# Helical minibinder recognition of a bacterial PTS EIIB protein

Target, a bacterial PTS EIIB type-2 domain-containing protein: MAKKFIVGVTACQIGIAHTFMAAESLAQALEELGCEAKIETQGATGAENVVTEEDIAHADGAIIAADVKIKGKERFDPVPTLVCKTKEVMTVAAAKSVVEELLEAIN

Starting binder, 76 residues: SQEEEDEEEIKEYPEEVQQRGRAIAEKIEKLGLVNEKTINETADTLREAMRAGDEELAGVAFIILLPLEMILAAAQ

Co-folded model of the target and the binder:
Amino acid sequence: MAKKFIVGVTACQIGIAHTFMAAESLAQALEELGCEAKIETQGATGAENVVTEEDIAHADGAIIAADVKIKGKERFDPVPTLVCKTKEVMTVAAAKSVVEELLEAIN
Amino acid sequence: SQEEEDEEEIKEYPEEVQQRGRAIAEKIEKLGLVNEKTINETADTLREAMRAGDEELAGVAFIILLPLEMILAAAQ
């Protein structure tokens, strides 16, 4: 079976604690649900693990978990994208619910 | 407010985790170690703890990060 590739971005108001927790929760949730994951963080110290044009070309969907306006949101225009707040994905279990919603919408 | 929301999140952790996180954050501040390097190292600890399923350590790291990011933001 072909493995889905899901990209994402996390960002919060001050830009560190919630951003990192949300990113790791999403990555683990995606992996546990059988997806490949690449989650960019946009924080006070800059962007890490940046989602590229090549990543978008291969992505089946995207998750933006952000409390502020993210940089480069238009990158995700070509793919089905779910938008939520970081507090909705602070645990792996909560992140799984969000991922499942996206996967349903892709079908 | 952000501070009120952060306090509510902290209260959801076991009291031991709360005390450890606050004590370490306070020590980091008193030693003058609030900087990008310390924050990045604590974030790495958070990621590693979550991957290992060490919920206690992950909680401590998260609780350390919250006041440190506020202190760094205020210093700029």
């Amino acid at each position: 079976m072909a493995k889905k590739f899901i990209v994402g971005v996390t960002a919060c108001q001050i830009g560190i604690a919630h951003t990192f927790m949300a990113a790791e929760s999403l990555a683990q949730a995606l992996e546990e649900l059988g997806c490949e994951a690449k989650i960019e963080t946009q924080g006070a110290t800059g962007a890490e693990n940046v989602v590229t044009e090549e990543d978008i070309a291969h992505a089946d969907g995207a998750i933006i978990a952000a409390d502020v306006k993210i940089k480069g949101k238009e990158r995700f225009d070509p793919v089905p994208t779910l938008v939520c707040k970081t507090k909705e994905v602070m645990t792996v279990a909560a992140a799984k619910s969000v991922v499942e919603e996206l996967l349903e919408a892709i079908n | 407010s952000q501070e009120e929301e952060d306090e509510e999140e902290i209260k959801e952790y076991p009291e031991e985790v709360q005390q450890r996180g606050r004590a370490i954050a306070e020590k980091i501040e008193k030693l003058g170690l609030v900087n990008e390097k310390t924050i990045n190292e604590t974030a790495d600890t958070l990621r590693e703890a979550m991957r290992a399923g060490d919920e206690e350590l992950a909680g401590v790291a998260f609780i350390i990060l919250l006041p440190l990011e506020m202190i760094l933001a205020a210093a700029q």

The site combined a largely nonpolar patch (target I14, I16, A17, F20 and M21) with polar groups, including target H18, Q28, E24 and E48. The binder engaged it mainly through helices 3 and 4, while binder E9, in helix 1, hydrogen-bonded to target H18.

All structures and binding effects described here came from computational prediction, not laboratory measurement. Each variant was made from and compared with the current lead, initially the starting binder. Residues belong to the binder unless assigned to the target.

## 1. Y13F and M50E

Modelling of Y13F with M50E indicated greatly impaired binding. M50, in helix 3, had lain against target M21, E24 and S25, whereas loop residue Y13 only grazed target M21. No reliable complex emerged for the variant. A carboxylate beside target E24 plausibly replaced nonpolar packing with repulsion, although Y13F may have contributed.

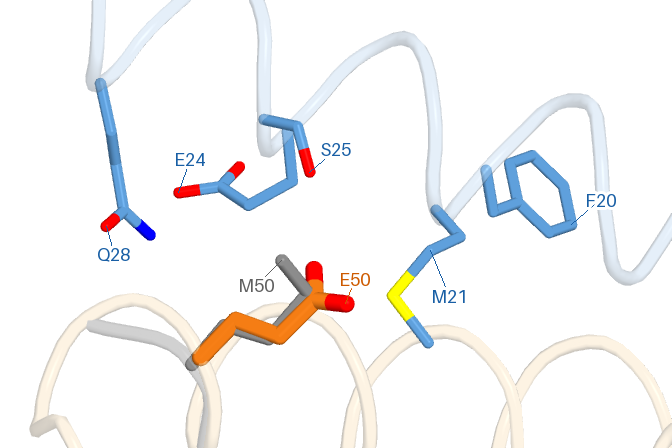
M50E overlaid on the earlier pose near target M21, E24 and S25, with the old side chain gray, the new one orange and target residues blue. Each close-up shows one of several predicted models, with close polar atoms joined by dashes; the description keeps to bonds found in a majority of the models.

## 2. Q2L and F62M

Judged against the current lead, Q2L with F62M conferred much weaker predicted binding. Q2, in helix 1, had been peripheral, but F62, in helix 4, had fitted against target A17, H18, M21 and M90. The variant could not be placed with confidence. Flexible methionine may have been a poor replacement for the broad, rigid ring.

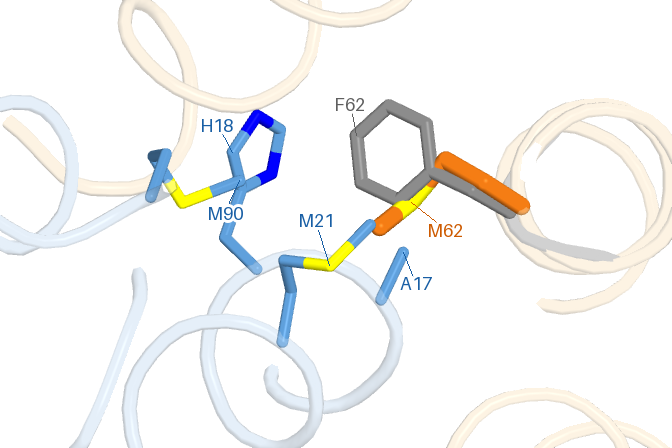
F62M overlaid on the earlier pose among target A17, H18, M21 and M90.

## 3. A43S and R51K

For A43S with R51K, the prediction was sharply weakened binding. Along helix 3, A43 had touched target F20 and R51 had formed a salt bridge with target E24. The variant had no dependable binding geometry. Serine may have been too polar for the aromatic contact, or lysine may have kept the charge without matching arginine's reach and hydrogen bonding.

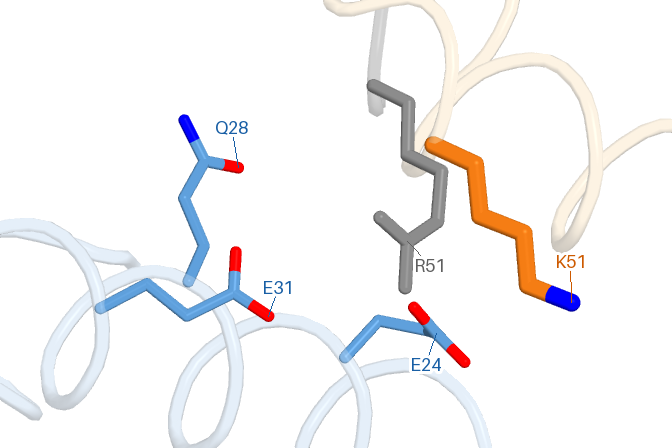
R51K with target E24, Q28 and E31.

## 4. Q2H and L46V

With Q2H and L46V, interaction was expected to be strongly disfavoured. L46, in helix 3, had rested on target M21, while Q2 only brushed target Q13 and H18. No convincing bound arrangement was found. The shorter, β-branched valine may have fallen short of target M21 or weakened the helix, though its effect was not isolated.

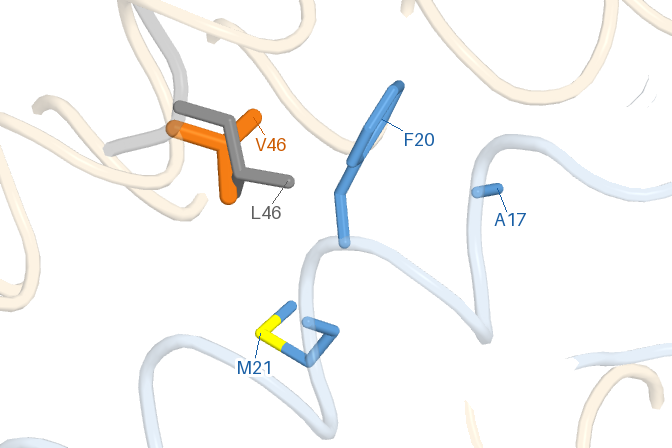
L46V overlaid on the earlier pose beside target A17, F20 and M21.

## 5. R47D and M50W

Modelling of R47D with M50W indicated severely impaired binding. R47, in helix 3, had both leaned on target F20 and paired with target E48. Aspartate would turn that attraction into repulsion, and tryptophan might crowd the surface around target M21 that M50 had covered. The variant's placement was too uncertain to confirm either idea, and the starting binder remained the lead.

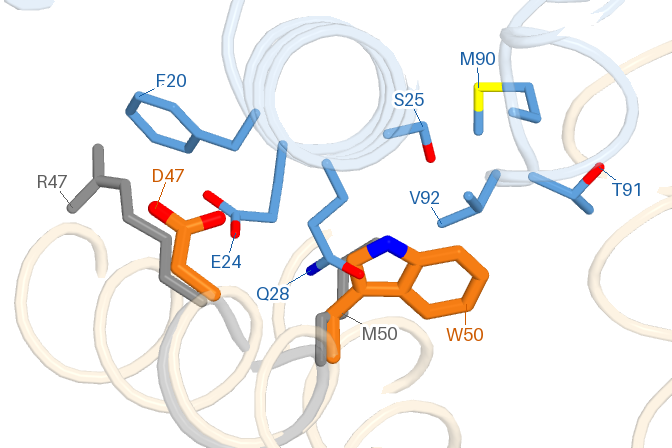
M50W and R47D overlaid on the earlier pose near target F20, E24, S25 and Q28.

## 6. I39M and L68I

Compared with the current lead, I39M with L68I conferred much stronger predicted binding, and both substitutions were carried forward. M39, in helix 3, met target I16 as isoleucine had, while position 68, in helix 4, made no persistent target contact before or after.

Elsewhere, E69 in helix 4 exchanged packing on target I16 for a hydrogen bond to its backbone and gained contact with target G15. E36 lost contact with target T45, and L66 loosened from target A17. Flexible methionine may have let the binder settle better against this target loop, but credit could not be divided between the substitutions.

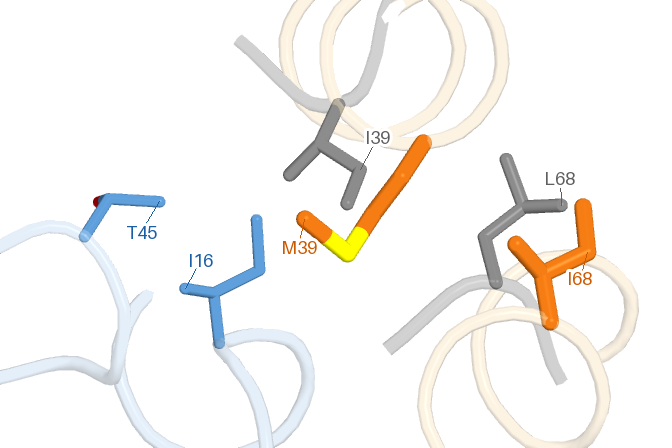
I39M and L68I, shown with target I16 and T45.

## 7. E36A and M39I

For E36A with M39I, the prediction was binding far weaker than the new lead's. Position 36, in helix 3, stayed clear of the target, and the restored isoleucine still met target I16. L66 regained target A17 and E69 lost target G15. This partial return to the starting contacts suggested that M39 mattered, although E36A could have had its own cost.

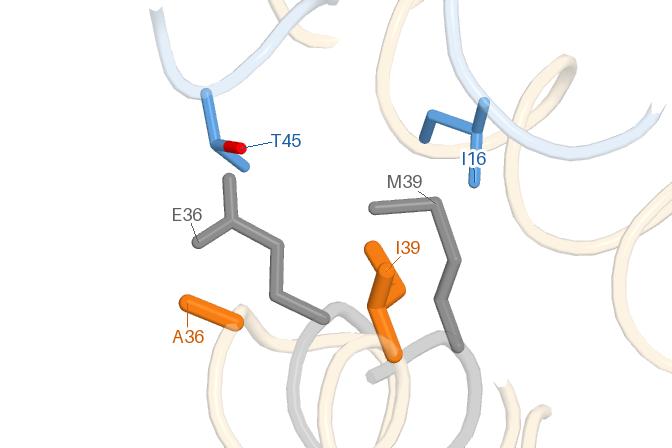
M39I and E36A, shown with target I16 and T45.

## 8. E26A and E29K

With E26A and E29K, interaction was expected to be favoured, and this variant became the lead. Both positions lay in helix 2, without lasting target contact in either form. The only new contact was between Q2 and target I14, which did not readily explain the gain. Making the binder less negative may have eased its approach to a site bearing acidic residues.

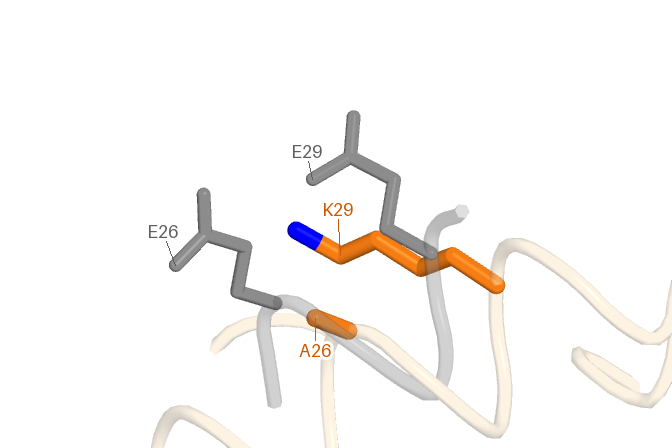
E26A and E29K, with no target residue near enough to be drawn.

## 9. E36A and M39I

Modelling of E36A with M39I, now on the lead carrying A26 and K29, again indicated greatly impaired binding. I39 contacted target T45 as well as I16, and A36 skimmed target T45. L66 gained packing on target A17, as did E69 on target I14 and I16. These additions did not account for the loss: more contact need not mean a better fit.

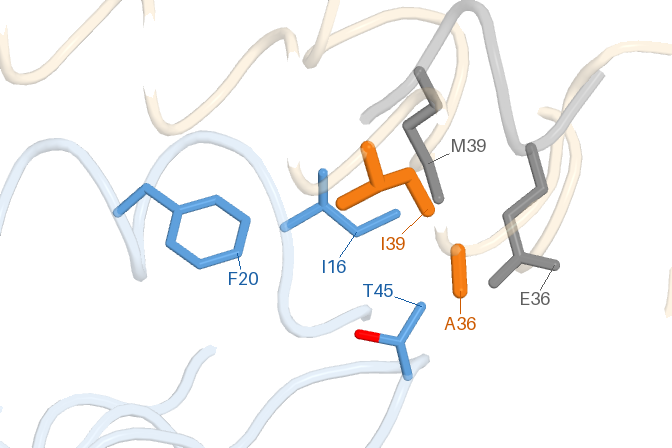
M39I and E36A, shown with target I16, F20 and T45.

## 10. E36A and A73I

Judged against the current lead, E36A with A73I conferred diminished predicted binding. In helix 4, isoleucine turned A73's glancing contact with target I14 into real packing, while position 36 remained off the target. The contacts left the decline unexplained. Every variant containing E36A had lost ground, so an indirect role for E36 was possible.

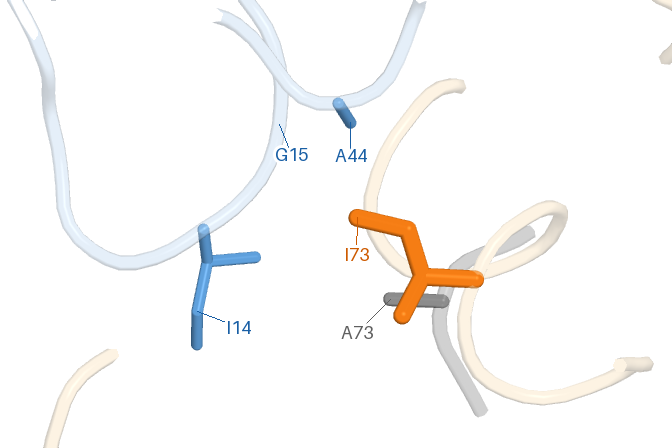
A73I beside target I14, G15 and A44.

## 11. A43V and L66I

For A43V with L66I, the prediction was greatly weakened binding. V43 still met target F20, and I66 kept a faint contact with target A17 but not H18. M70, in helix 4, lost target I14, while E69 gained packing on target I16. The β-branched side chains may have fitted their helices poorly and shifted the binding face.

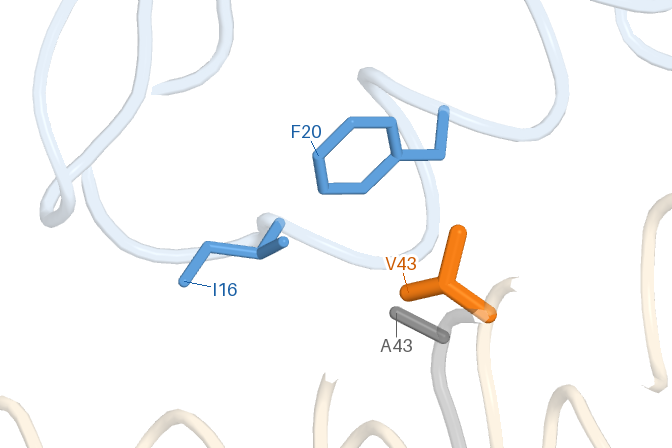
A43V beside target I16 and F20.

## 12. R47L and L65W

With R47L and L65W, interaction was expected to be heavily disfavoured. R47 had lain along target F20 and E24 and formed a salt bridge with target E48, which leucine could not do. L65, in helix 4, had covered target A17, where tryptophan may have been too bulky. Without a trustworthy complex, both explanations stayed open.

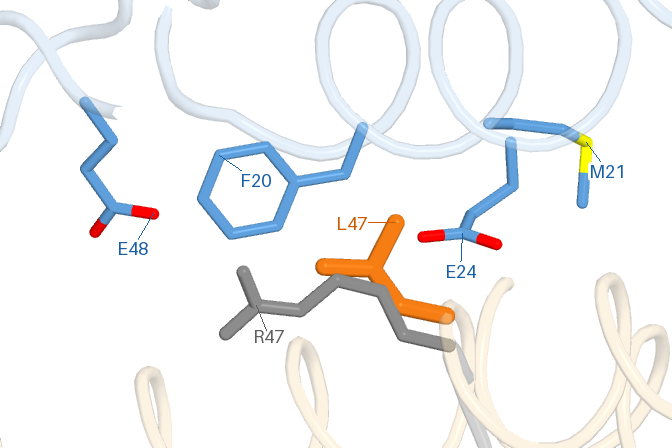
R47L overlaid on the earlier pose near target F20, E24 and E48.

## 13. M39T and R51S

Modelling of M39T with R51S indicated severely impaired binding. M39 had reached target I16, and R51 had paired with target E24. The variant's orientation was unresolved, but short, neutral, polar side chains were unlikely to reproduce either the nonpolar packing or the ion pair.

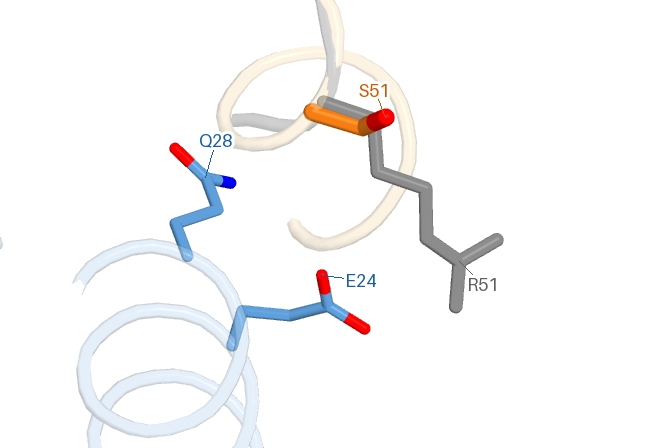
R51S overlaid on the earlier pose near target E24 and Q28.

## 14. Y13A and E69Y

Relative to the current lead, Y13A with E69Y conferred far weaker predicted binding. E69 had hydrogen-bonded to the backbone of target I16 and A17, where a loop enters a helix and exposed amide groups typically suit a carboxylate. The variant gave no credible complex. Tyrosine probably could not fill that role, although removing the Y13 ring might also have disturbed the binder's fold.

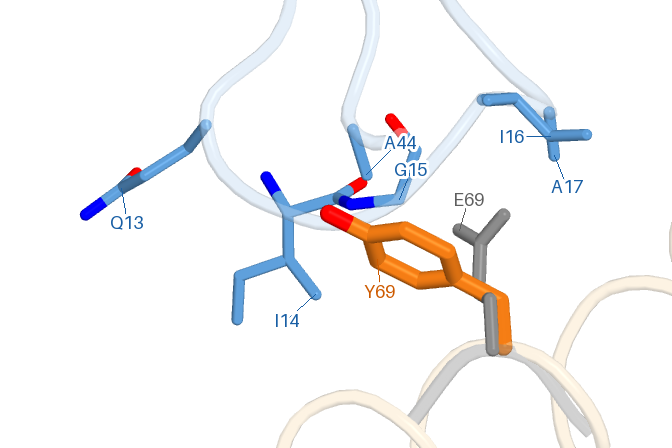
E69Y overlaid on the earlier pose near target G15, I16 and A17.

## 15. R51L and F62N

For R51L with F62N, the prediction was sharply weakened binding. Leucine removed the charge that had paired with target E24, and asparagine replaced the ring facing target A17, H18, M21 and M90 with a small amide. New contacts could not be assigned reliably, and either loss might have sufficed.

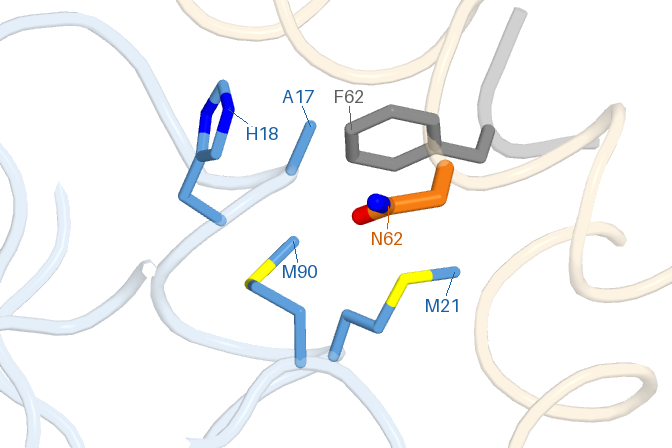
F62N overlaid on the earlier pose among target A17, H18, M21 and M90.

## 16. A43G and F62Y

With A43G and F62Y, interaction was expected to be essentially unaffected, and the lead was retained. G43 only grazed target I16 and F20. Y62 preserved packing on target A17, M21 and M90 and hydrogen-bonded to target H18, while E9 lost its own bond to that histidine. Target I14 lost Q2 but gained E69, and L65 reached target I16. An aromatic replacement seemed tolerated, although opposing effects may have cancelled.

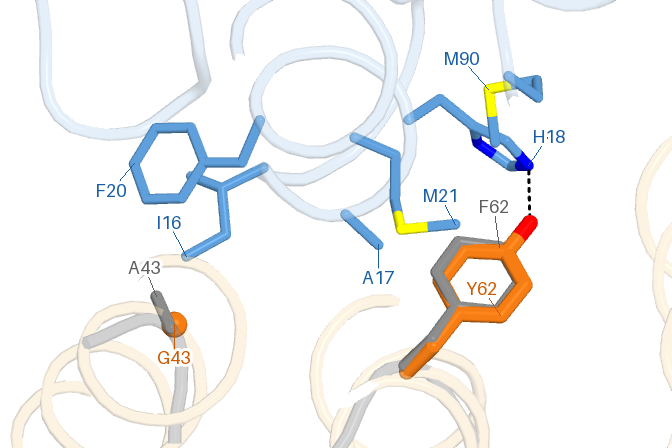
F62Y and A43G, shown with target A17, H18, F20, M21 and M90.

## The resulting design

Variant 8 was the best overall. It carried E26A, E29K, I39M and L68I, had a confidently modelled interface, and was predicted to bind far better than the starting binder.

Final sequence: SQEEEDEEEIKEYPEEVQQRGRAIAAKIKKLGLVNEKTMNETADTLREAMRAGDEELAGVAFIILLPIEMILAAAQ

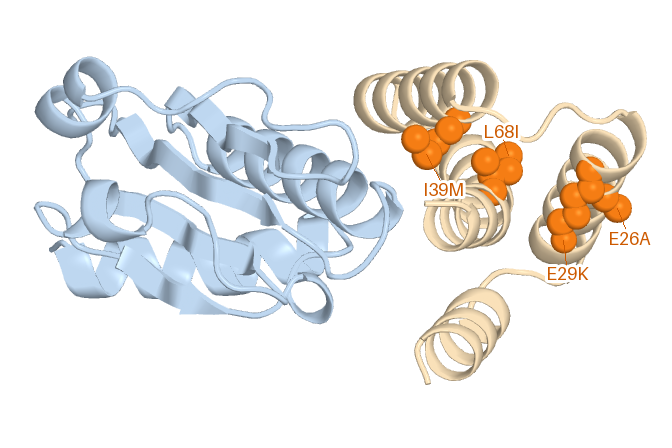
The whole final complex, with the target pale blue, the binder pale orange and side chains that differ from the start as orange spheres.

## What this target wants from a binder

Because substitutions came in pairs, preferences at single positions remained inferences. The predictions favoured a closely fitted nonpolar centre: methionine at 39 against target I16, a small residue such as alanine at 43 against target F20, L46 and M50 against target M21, and an aromatic ring at 62. L65 and M70 extended this surface to target A17 and I14, respectively.

Around that centre, they favoured arginines at 47 and 51 for target E48 and E24, a carboxylate at 69 for the backbone of target I16 and A17, and a less acidic helix 2. They argued against removing those salt bridges, replacing E36 with alanine, or putting charged or small polar groups, tryptophan or β-branched side chains into the nonpolar centre.